The target was an ArsR/SmtB family transcription factor from Micrococcales.

Its sequence: MPRYLRTSESDYVEDPIAALGNMLRANIIGYVRRHGPSRRGEIAAALDVGYPAVAKALRVLVDSGVLETQPAQPRQGQVVWYTVNQDVVSEMWMRLGDAIGEL

The starting binder, a nanobody numbered sequentially along its chain: EVQLVESGGGLVQPGGSLRLSCAASGRISSSAVMGWFRQAPGKGRELVASIRWRSGRTYYPDSVEGRFTISRDNAKRMVYLQMNSLRAEDTAVYYCAAVQLDSSGNPVDYWGQGTQVTVSS

The predicted pose of the binder on its target:
Amino acid sequence: MPRYLRTSESDYVEDPIAALGNMLRANIIGYVRRHGPSRRGEIAAALDVGYPAVAKALRVLVDSGVLETQPAQPRQGQVVWYTVNQDVVSEMWMRLGDAIGEL
Amino acid sequence: EVQLVESGGGLVQPGGSLRLSCAASGRISSSAVMGWFRQAPGKGRELVASIRWRSGRTYYPDSVEGRFTISRDNAKRMVYLQMNSLRAEDTAVYYCAAVQLDSSGNPVDYWGQGTQVTVSS
Repeated sequence: MPRYLRTSESDYVEDPIAALGNMLRANIIGYVRRHGPSRRGEIAAALDVGYPAVAKALRVLVDSGVLETQPAQPRQGQVVWYTVNQDVVSEMWMRLGDAIGEL
Repeated sequence: EVQLVESGGGLVQPGGSLRLSCAASGRISSSAVMGWFRQAPGKGRELVASIRWRSGRTYYPDSVEGRFTISRDNAKRMVYLQMNSLRAEDTAVYYCAAVQLDSSGNPVDYWGQGTQVTVSS
């Protein structure tokens, strides 16, 4: 298993490459990258996918650090905006590009 | 444009250590990820470590088994690879690489010219 650690704190996050485990998650990332900050309802409508499936996928992507929320720790009833961590995109490109021979 | 220049390669005995350095110049953005790749003769190039430029968060594949440590110094614009417990199979040309997003959000990769590491048995 590859090791994924922070340099200064013991704050673990899941490997962002592993979070790409299905096409729904990949499509969510692509949508948010192209459109900027997005809400769950916008994503669900654009991808023609039900709210429970989108909510589950968003939770995985946030837990892995691929997406962030604004606010960072949403409370019940708050509007939540999803954004893509840009340096995670660079890491995904480097690691996936290496794996598939593009780098 | 990012320019990368490696140094610190050389000949070392099995079990030894070596520290590679990579000097980075040009525009390095908060989206940047730096990495070290290696390529042995007749083999494909493989990633051995990466580090997110801003946060310092690192990644290592299993092949280096906690023997390699990547670090960076933002102020000096340097990336380092500390290689310990070196083995013959670590013999390769080591390349410093960077990926960052351009103004359109597209990934762009940059490469150094490489530095030879030879672990003699």

Every structure and binding effect here was computed, and none should be taken as an experimental finding.

## Mutant 1: V33H and Q100Y

We began with two mutations to the binder, V33H in CDR1 and Q100Y in CDR3. V33 had rested against the target's S90, E91 and M94, while Q100 only grazed S90. The mutant was predicted to bind far less avidly than its parent, the starting design. It had no reliable pose, so we had no new contacts to read. Perhaps histidine crowded a spot suited to valine, but either mutation could have been responsible.

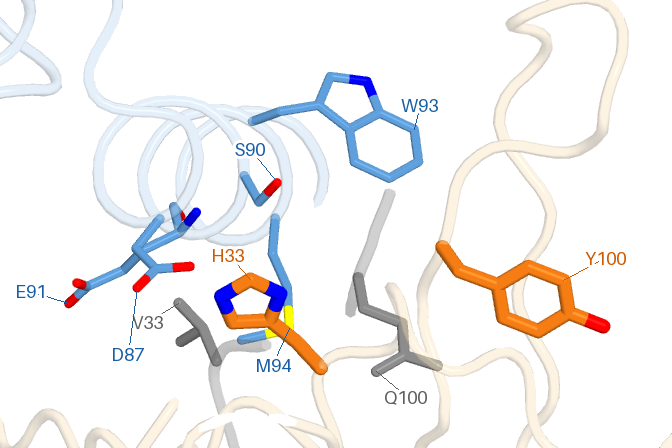
V33H and Q100Y near the target's S90, E91 and M94, with old side chains gray, new ones orange and target residues blue. Throughout, dashed lines are the polar contacts of just the one model drawn; the discussion ignores those that don't recur across predictions.

## Mutant 2: Y59L

Next came Y59L, in CDR2, where the tyrosine had lain against the target's R95. So, mutant versus parent: the mutant was expected to bind much more weakly. Its position on the target was uncertain. An aromatic ring offers arginine a flat, electron-rich face, which leucine probably could not replace.

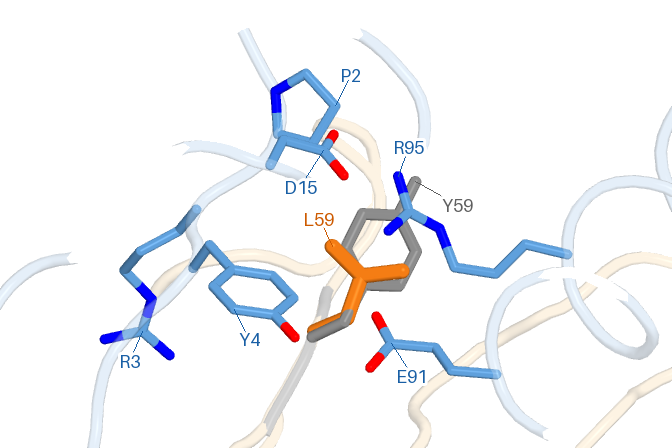
Y59L, overlaid on the parent's pose, near the target's E91 and R95.

## Mutant 3: Q100S

The binder was then altered by Q100S, shortening the CDR3 glutamine that brushed the target's S90. Its predicted grip was thereby loosened. No dependable pose emerged, and so faint a contact hardly explained the loss. Glutamine may have helped shape the loop.

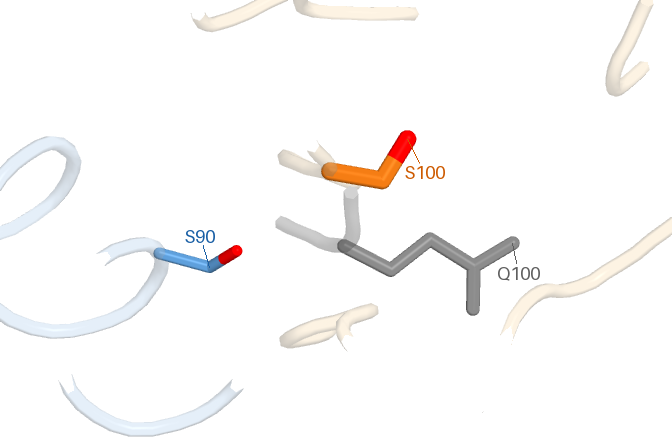
Q100S beside the target's S90.

## Mutant 4: G35A and G56N

Here two binder glycines changed, through G35A in CDR1 and G56N in CDR2. G35 had scarcely reached the target's M94, and G56 had no lasting contact. The modelled hold on the target came out far looser. The complex could not be placed with confidence. Glycine permits close packing and unusual backbone angles, and either position might have needed that.

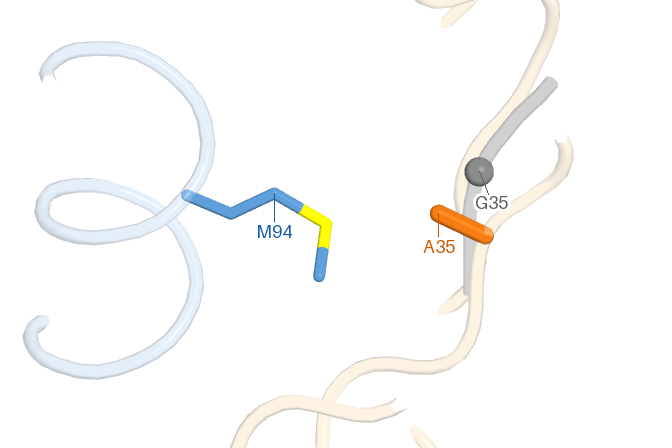
G35A beside the target's M94.

## Mutant 5: R52Y and P107A

Now consider R52Y with P107A. In CDR2, R52 had leaned on the target's D87 and formed a salt bridge with E91; in CDR3, P107 had touched the target's W93. By the prediction, this mutant probably bound much less strongly. It had no trustworthy pose. Losing a positive charge beside acidic residues was a plausible cause, though alanine also offered the tryptophan less surface.

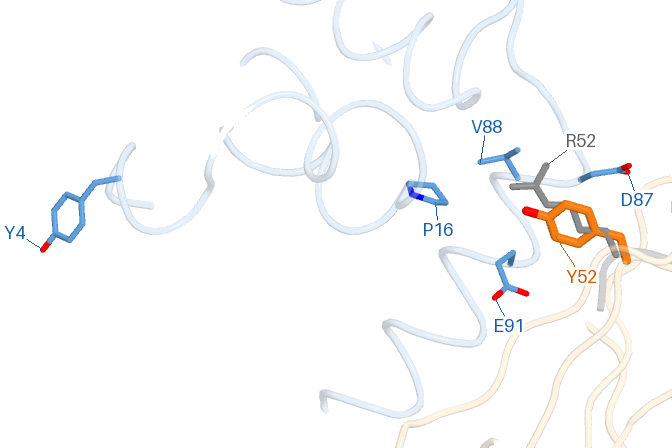
R52Y near the target's D87, V88 and E91.

## Mutant 6: V33A

V33A trimmed the CDR1 valine that sat against the target's S90, E91 and M94. The mutation was computed to be unfavorable for binding. Its pose was unresolved, but alanine presumably left a gap where valine's branches had been. Taken with the histidine mutant, this hinted at a site particular about size.

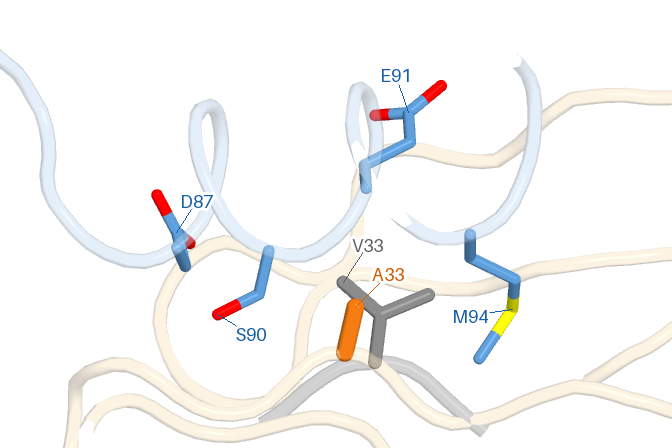
V33A facing the target's S90, E91 and M94.

## Mutant 7: R52L

With R52L, we returned to the binder arginine that touched the target's D87 and paired with E91. This mutant was predicted to bind far less avidly than the parent. Again there was no convincing pose. This time the arginine alone had changed, and since neither leucine nor tyrosine can form a salt bridge, the missing charge seemed the likeliest common cause.

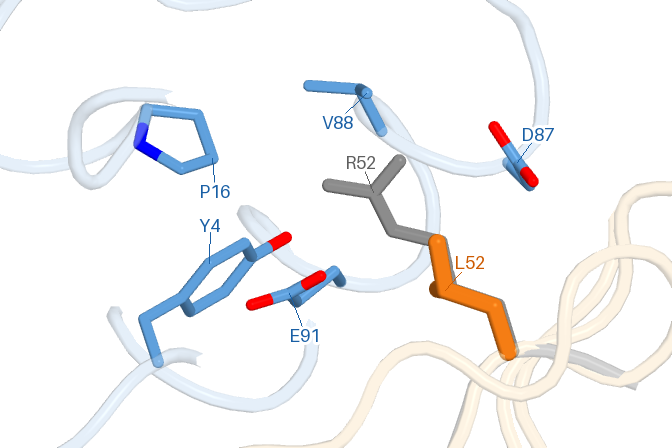
R52L, superimposed on the parent's pose, near the target's D87 and E91.

## Mutant 8: A32E and Y59I

This mutant combined A32E in CDR1 with Y59I in CDR2. A32 had just skimmed the target's D87, and Y59 had lain along R95. Set against the parent, it was expected to bind much more weakly. Without a reliable pose, we had two suspects: glutamate might have been repelled by D87, and isoleucine, like leucine, lacked the ring. The starting design remained the parent.

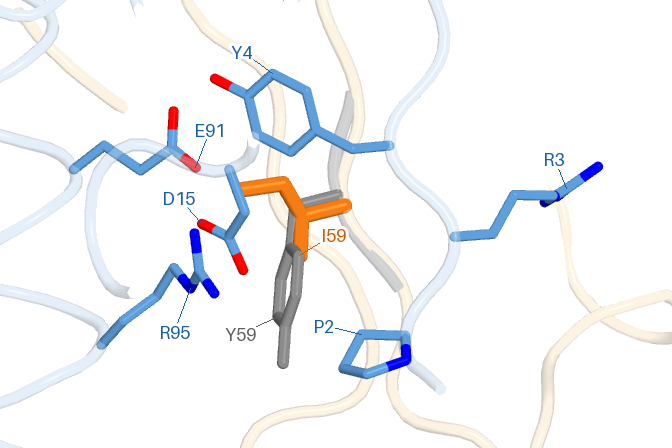
Y59I, placed on the parent's pose, near the target's E91 and R95.

## Mutant 9: S31T and P107I

The binder next received S31T in CDR1 and P107I in CDR3. S31 had touched the target's Q86 and made a backbone hydrogen bond with S90, while P107 had rested on W93. The predicted grip was tightened, and this mutant became the parent.

T31 now met the target's Q86 and D87, without the hydrogen bond, and I107 stayed on W93. Elsewhere, the binder's L47 lost touch with the target's R95, as did the binder's L101 with V89. Isoleucine may have covered the tryptophan well enough to outweigh those losses, although threonine could equally have supplied the gain.

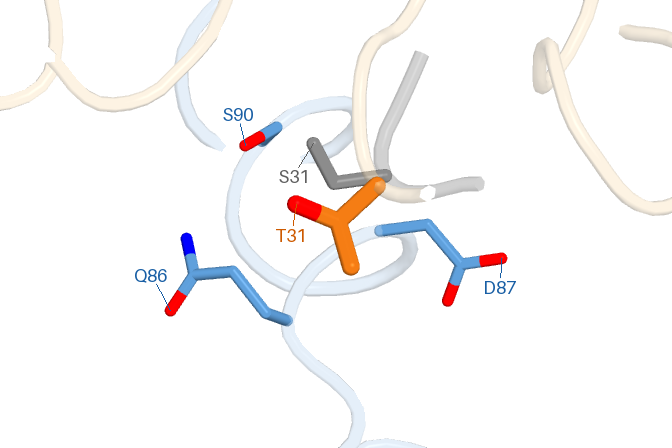
S31T among the target's Q86, D87 and S90.

## Mutant 10: R54S and D109A

Two charges came off the binder here, through R54S in CDR2 and D109A in CDR3. In the parent, R54 had formed a salt bridge with the target's D87, and D109 had touched L103. The computed effect was a tighter hold, and both mutations were carried forward.

S54 made no steady contact, A109 lay against the target's W93, and the binder's S50 came into contact with M94. Alanine may have suited those hydrophobic surroundings better than aspartate, which is costly to strip of water. We could not divide the credit, but this salt bridge, at least in this pairing, appeared expendable.

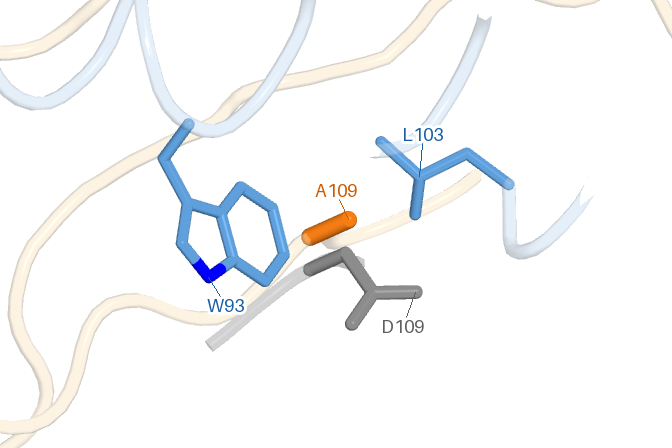
D109A near the target's W93 and L103.

## Mutant 11: M34V

M34V changed a CDR1 residue that had no consistent contact with the target. The mutant was predicted to bind about as strongly as the parent. Valine stayed clear of the target too, although the binder's R52 lost a contact with the target's V88. This position usually points into the nanobody's core, which might explain the indifference. The methionine was kept.

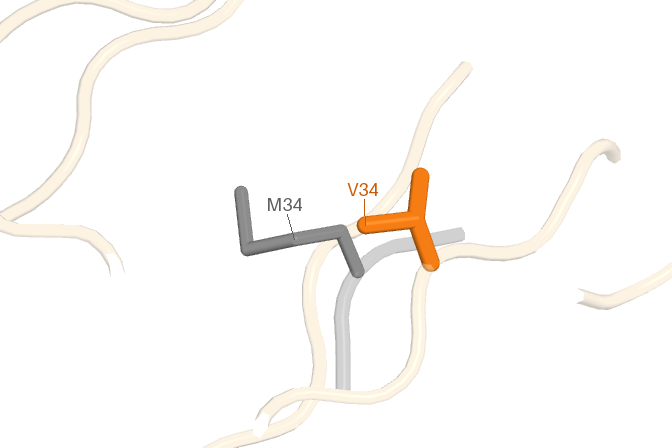
M34V, with no target residue close enough to be drawn.

## Mutant 12: V33R and L101Q

Then came V33R in CDR1 with L101Q in CDR3. In the current parent, V33 touched the target's D87, S90, E91 and M94, and L101 touched Q86. The pair was modelled as highly unfavorable for binding. No credible pose was found. Arginine might have been too bulky, or glutamine too polar a substitute for leucine.

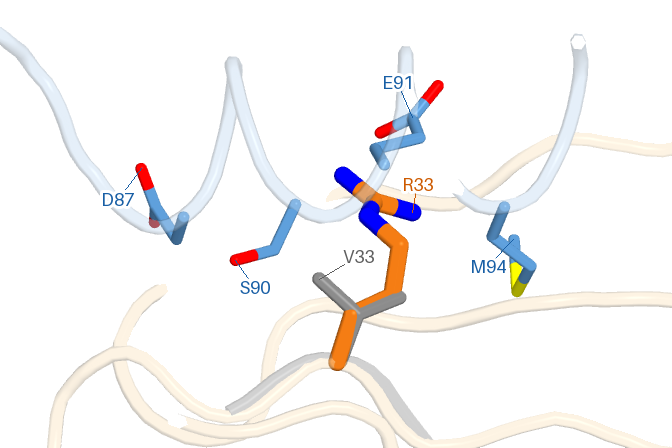
V33R, overlaid on the parent's pose, facing the target's D87, S90, E91 and M94.

## Mutant 13: Y59D

Y59D put an acid in place of the CDR2 ring that lay on the target's R95. This mutant was expected to bind less avidly than the parent. D59 did form a salt bridge with R95, but it also sat near the target's negatively charged E91. Meanwhile, the binder's S50 and R52 lost their respective contacts with the target's M94 and V88. Repulsion and the missing ring probably cost more than the new pairing returned.

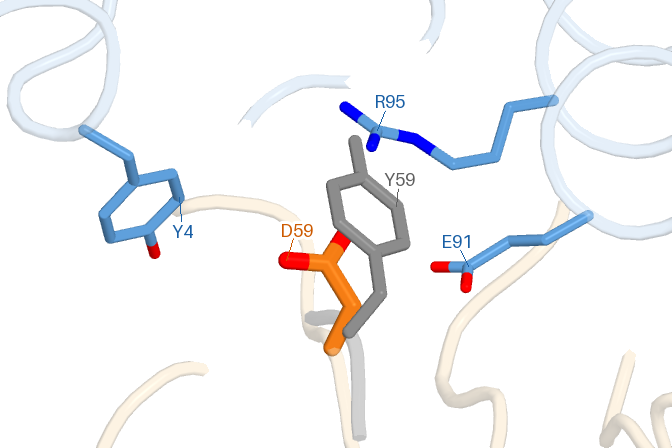
Y59D near the target's Y4, E91 and R95.

## Mutant 14: V33R

Here V33R stood alone, replacing the binder valine nestled among the target's D87, S90, E91 and M94. Compared with the parent, predicted binding was far weaker. There was no secure pose. Arginine was thus damaging by itself, leaving the effect of L101Q unknown. Nearby acids might have seemed inviting, but the results with alanine, histidine and arginine all fitted a snug, valine-sized space.

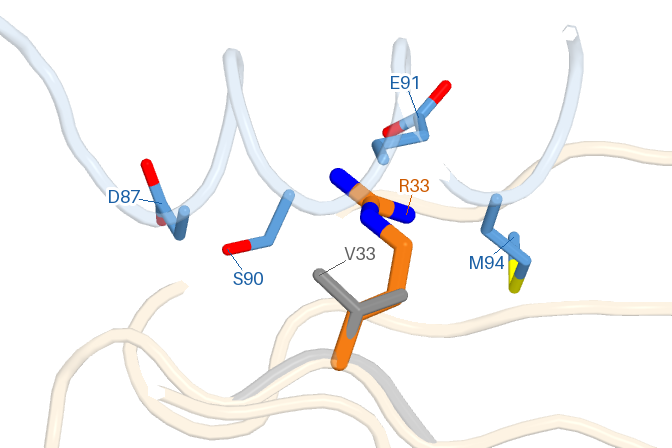
V33R alone, superimposed on the parent's pose, near the target's D87, S90, E91 and M94.

## Mutant 15: Y59D and I107T

The binder was altered by Y59D in CDR2 and I107T in CDR3, at residues that had rested on the target's R95 and W93, respectively. Its modelled grip was greatly loosened.

D59 again paired with the target's R95 close to E91, and also touched R3. T107 still reached W93, while the binder's S50 lost contact with M94. Because Y59D alone had cost less, threonine probably added to the damage, being smaller and more polar than isoleucine against the tryptophan.

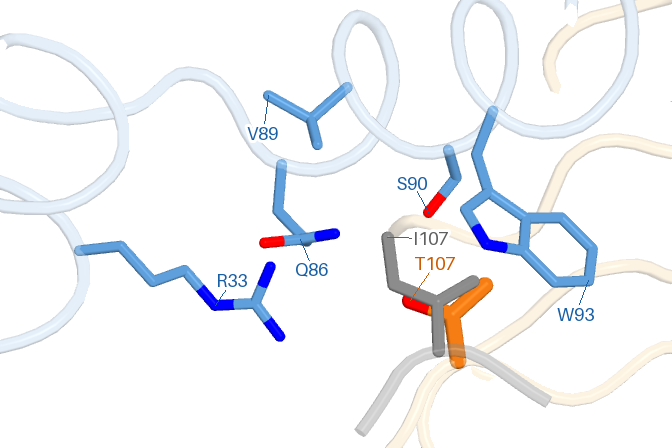
I107T near the target's V89, S90 and W93.

## Mutant 16: Y59G

Y59G removed the whole CDR2 side chain that had lain against the target's R95. The predicted result was a much looser hold. G59 made no lasting contact, and the binder's S50 again parted from the target's M94. Leucine, aspartate and glycine had now each fallen short as single mutations, which pointed to the ring as the valuable feature. Aspartate's salt bridge may have softened its loss.

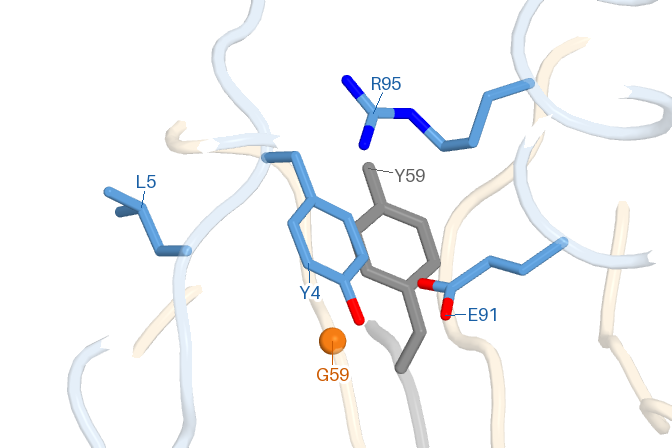
Y59G near the target's E91 and R95.

## Mutant 17: N106R

N106R changed a CDR3 asparagine that had no steady contact with the target. By the prediction, the mutant probably bound more strongly, and the mutation was kept. R106 had no steady contact either, so the contacts did not explain the gain. An effect on loop shape or long-range electrostatics was only a guess.

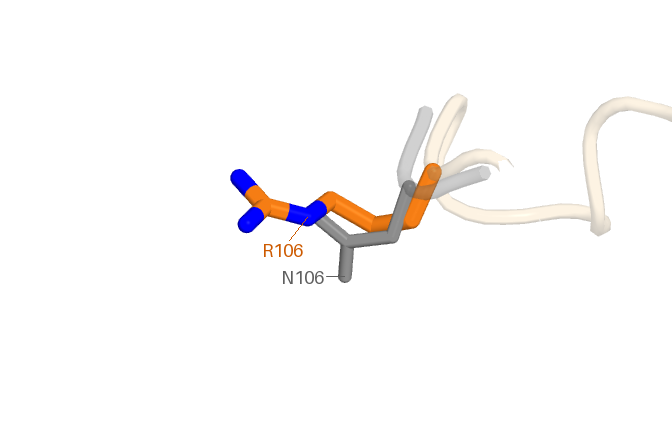
N106R, with no target residue near enough to be shown.

## What the predictions favored

That last mutant was the best overall. It carried S31T, R54S, N106R, P107I and D109A, and it was predicted to bind far better than the starting design, with a confidently modelled interface.

Its sequence: EVQLVESGGGLVQPGGSLRLSCAASGRISSTAVMGWFRQAPGKGRELVASIRWSSGRTYYPDSVEGRFTISRDNAKRMVYLQMNSLRAEDTAVYYCAAVQLDSSGRIVAYWGQGTQVTVSS

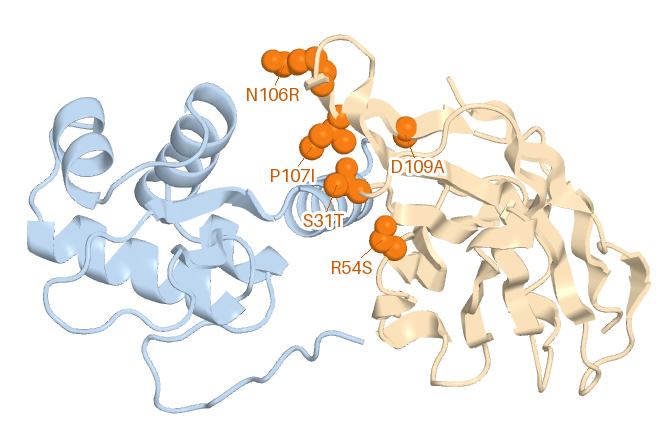
The whole final complex, with the target pale blue, the binder pale orange and side chains that differ from the start as orange spheres.

So what did this target want? The predictions favored a binder lying along its helical stretch from Q86 to D98, with hydrophobic cover for W93 and M94. The binder's V99 touched both, I107 and A109 met W93, and framework residues F37 and L47 met M94 and D98. Farther along, the binder's F37 and W111 rested on the target's L103. Backbone hydrogen bonds joined the binder's L47 to the target's D98, and its G105 to the target's R33, though those positions were never varied.

The clearest preferences on the binder were a compact, branched valine at 33, an arginine at 52 to pair with the target's E91, and a tyrosine at 59 against the target's R95. Isoleucine at 107 and alanine at 109 looked suitable, as did T31 and S54, but each arrived with a partner mutation. Arginine at 106 was favored for reasons we could not see.

The predictions argued against shrinking or enlarging the binder's V33, neutralizing R52, giving up the ring at 59 even for a salt bridge, and probably putting a small polar residue at 107. They also advised care with Q100 and the glycines at 35 and 56, where mutants fared poorly although the original residues had little or no contact with the target.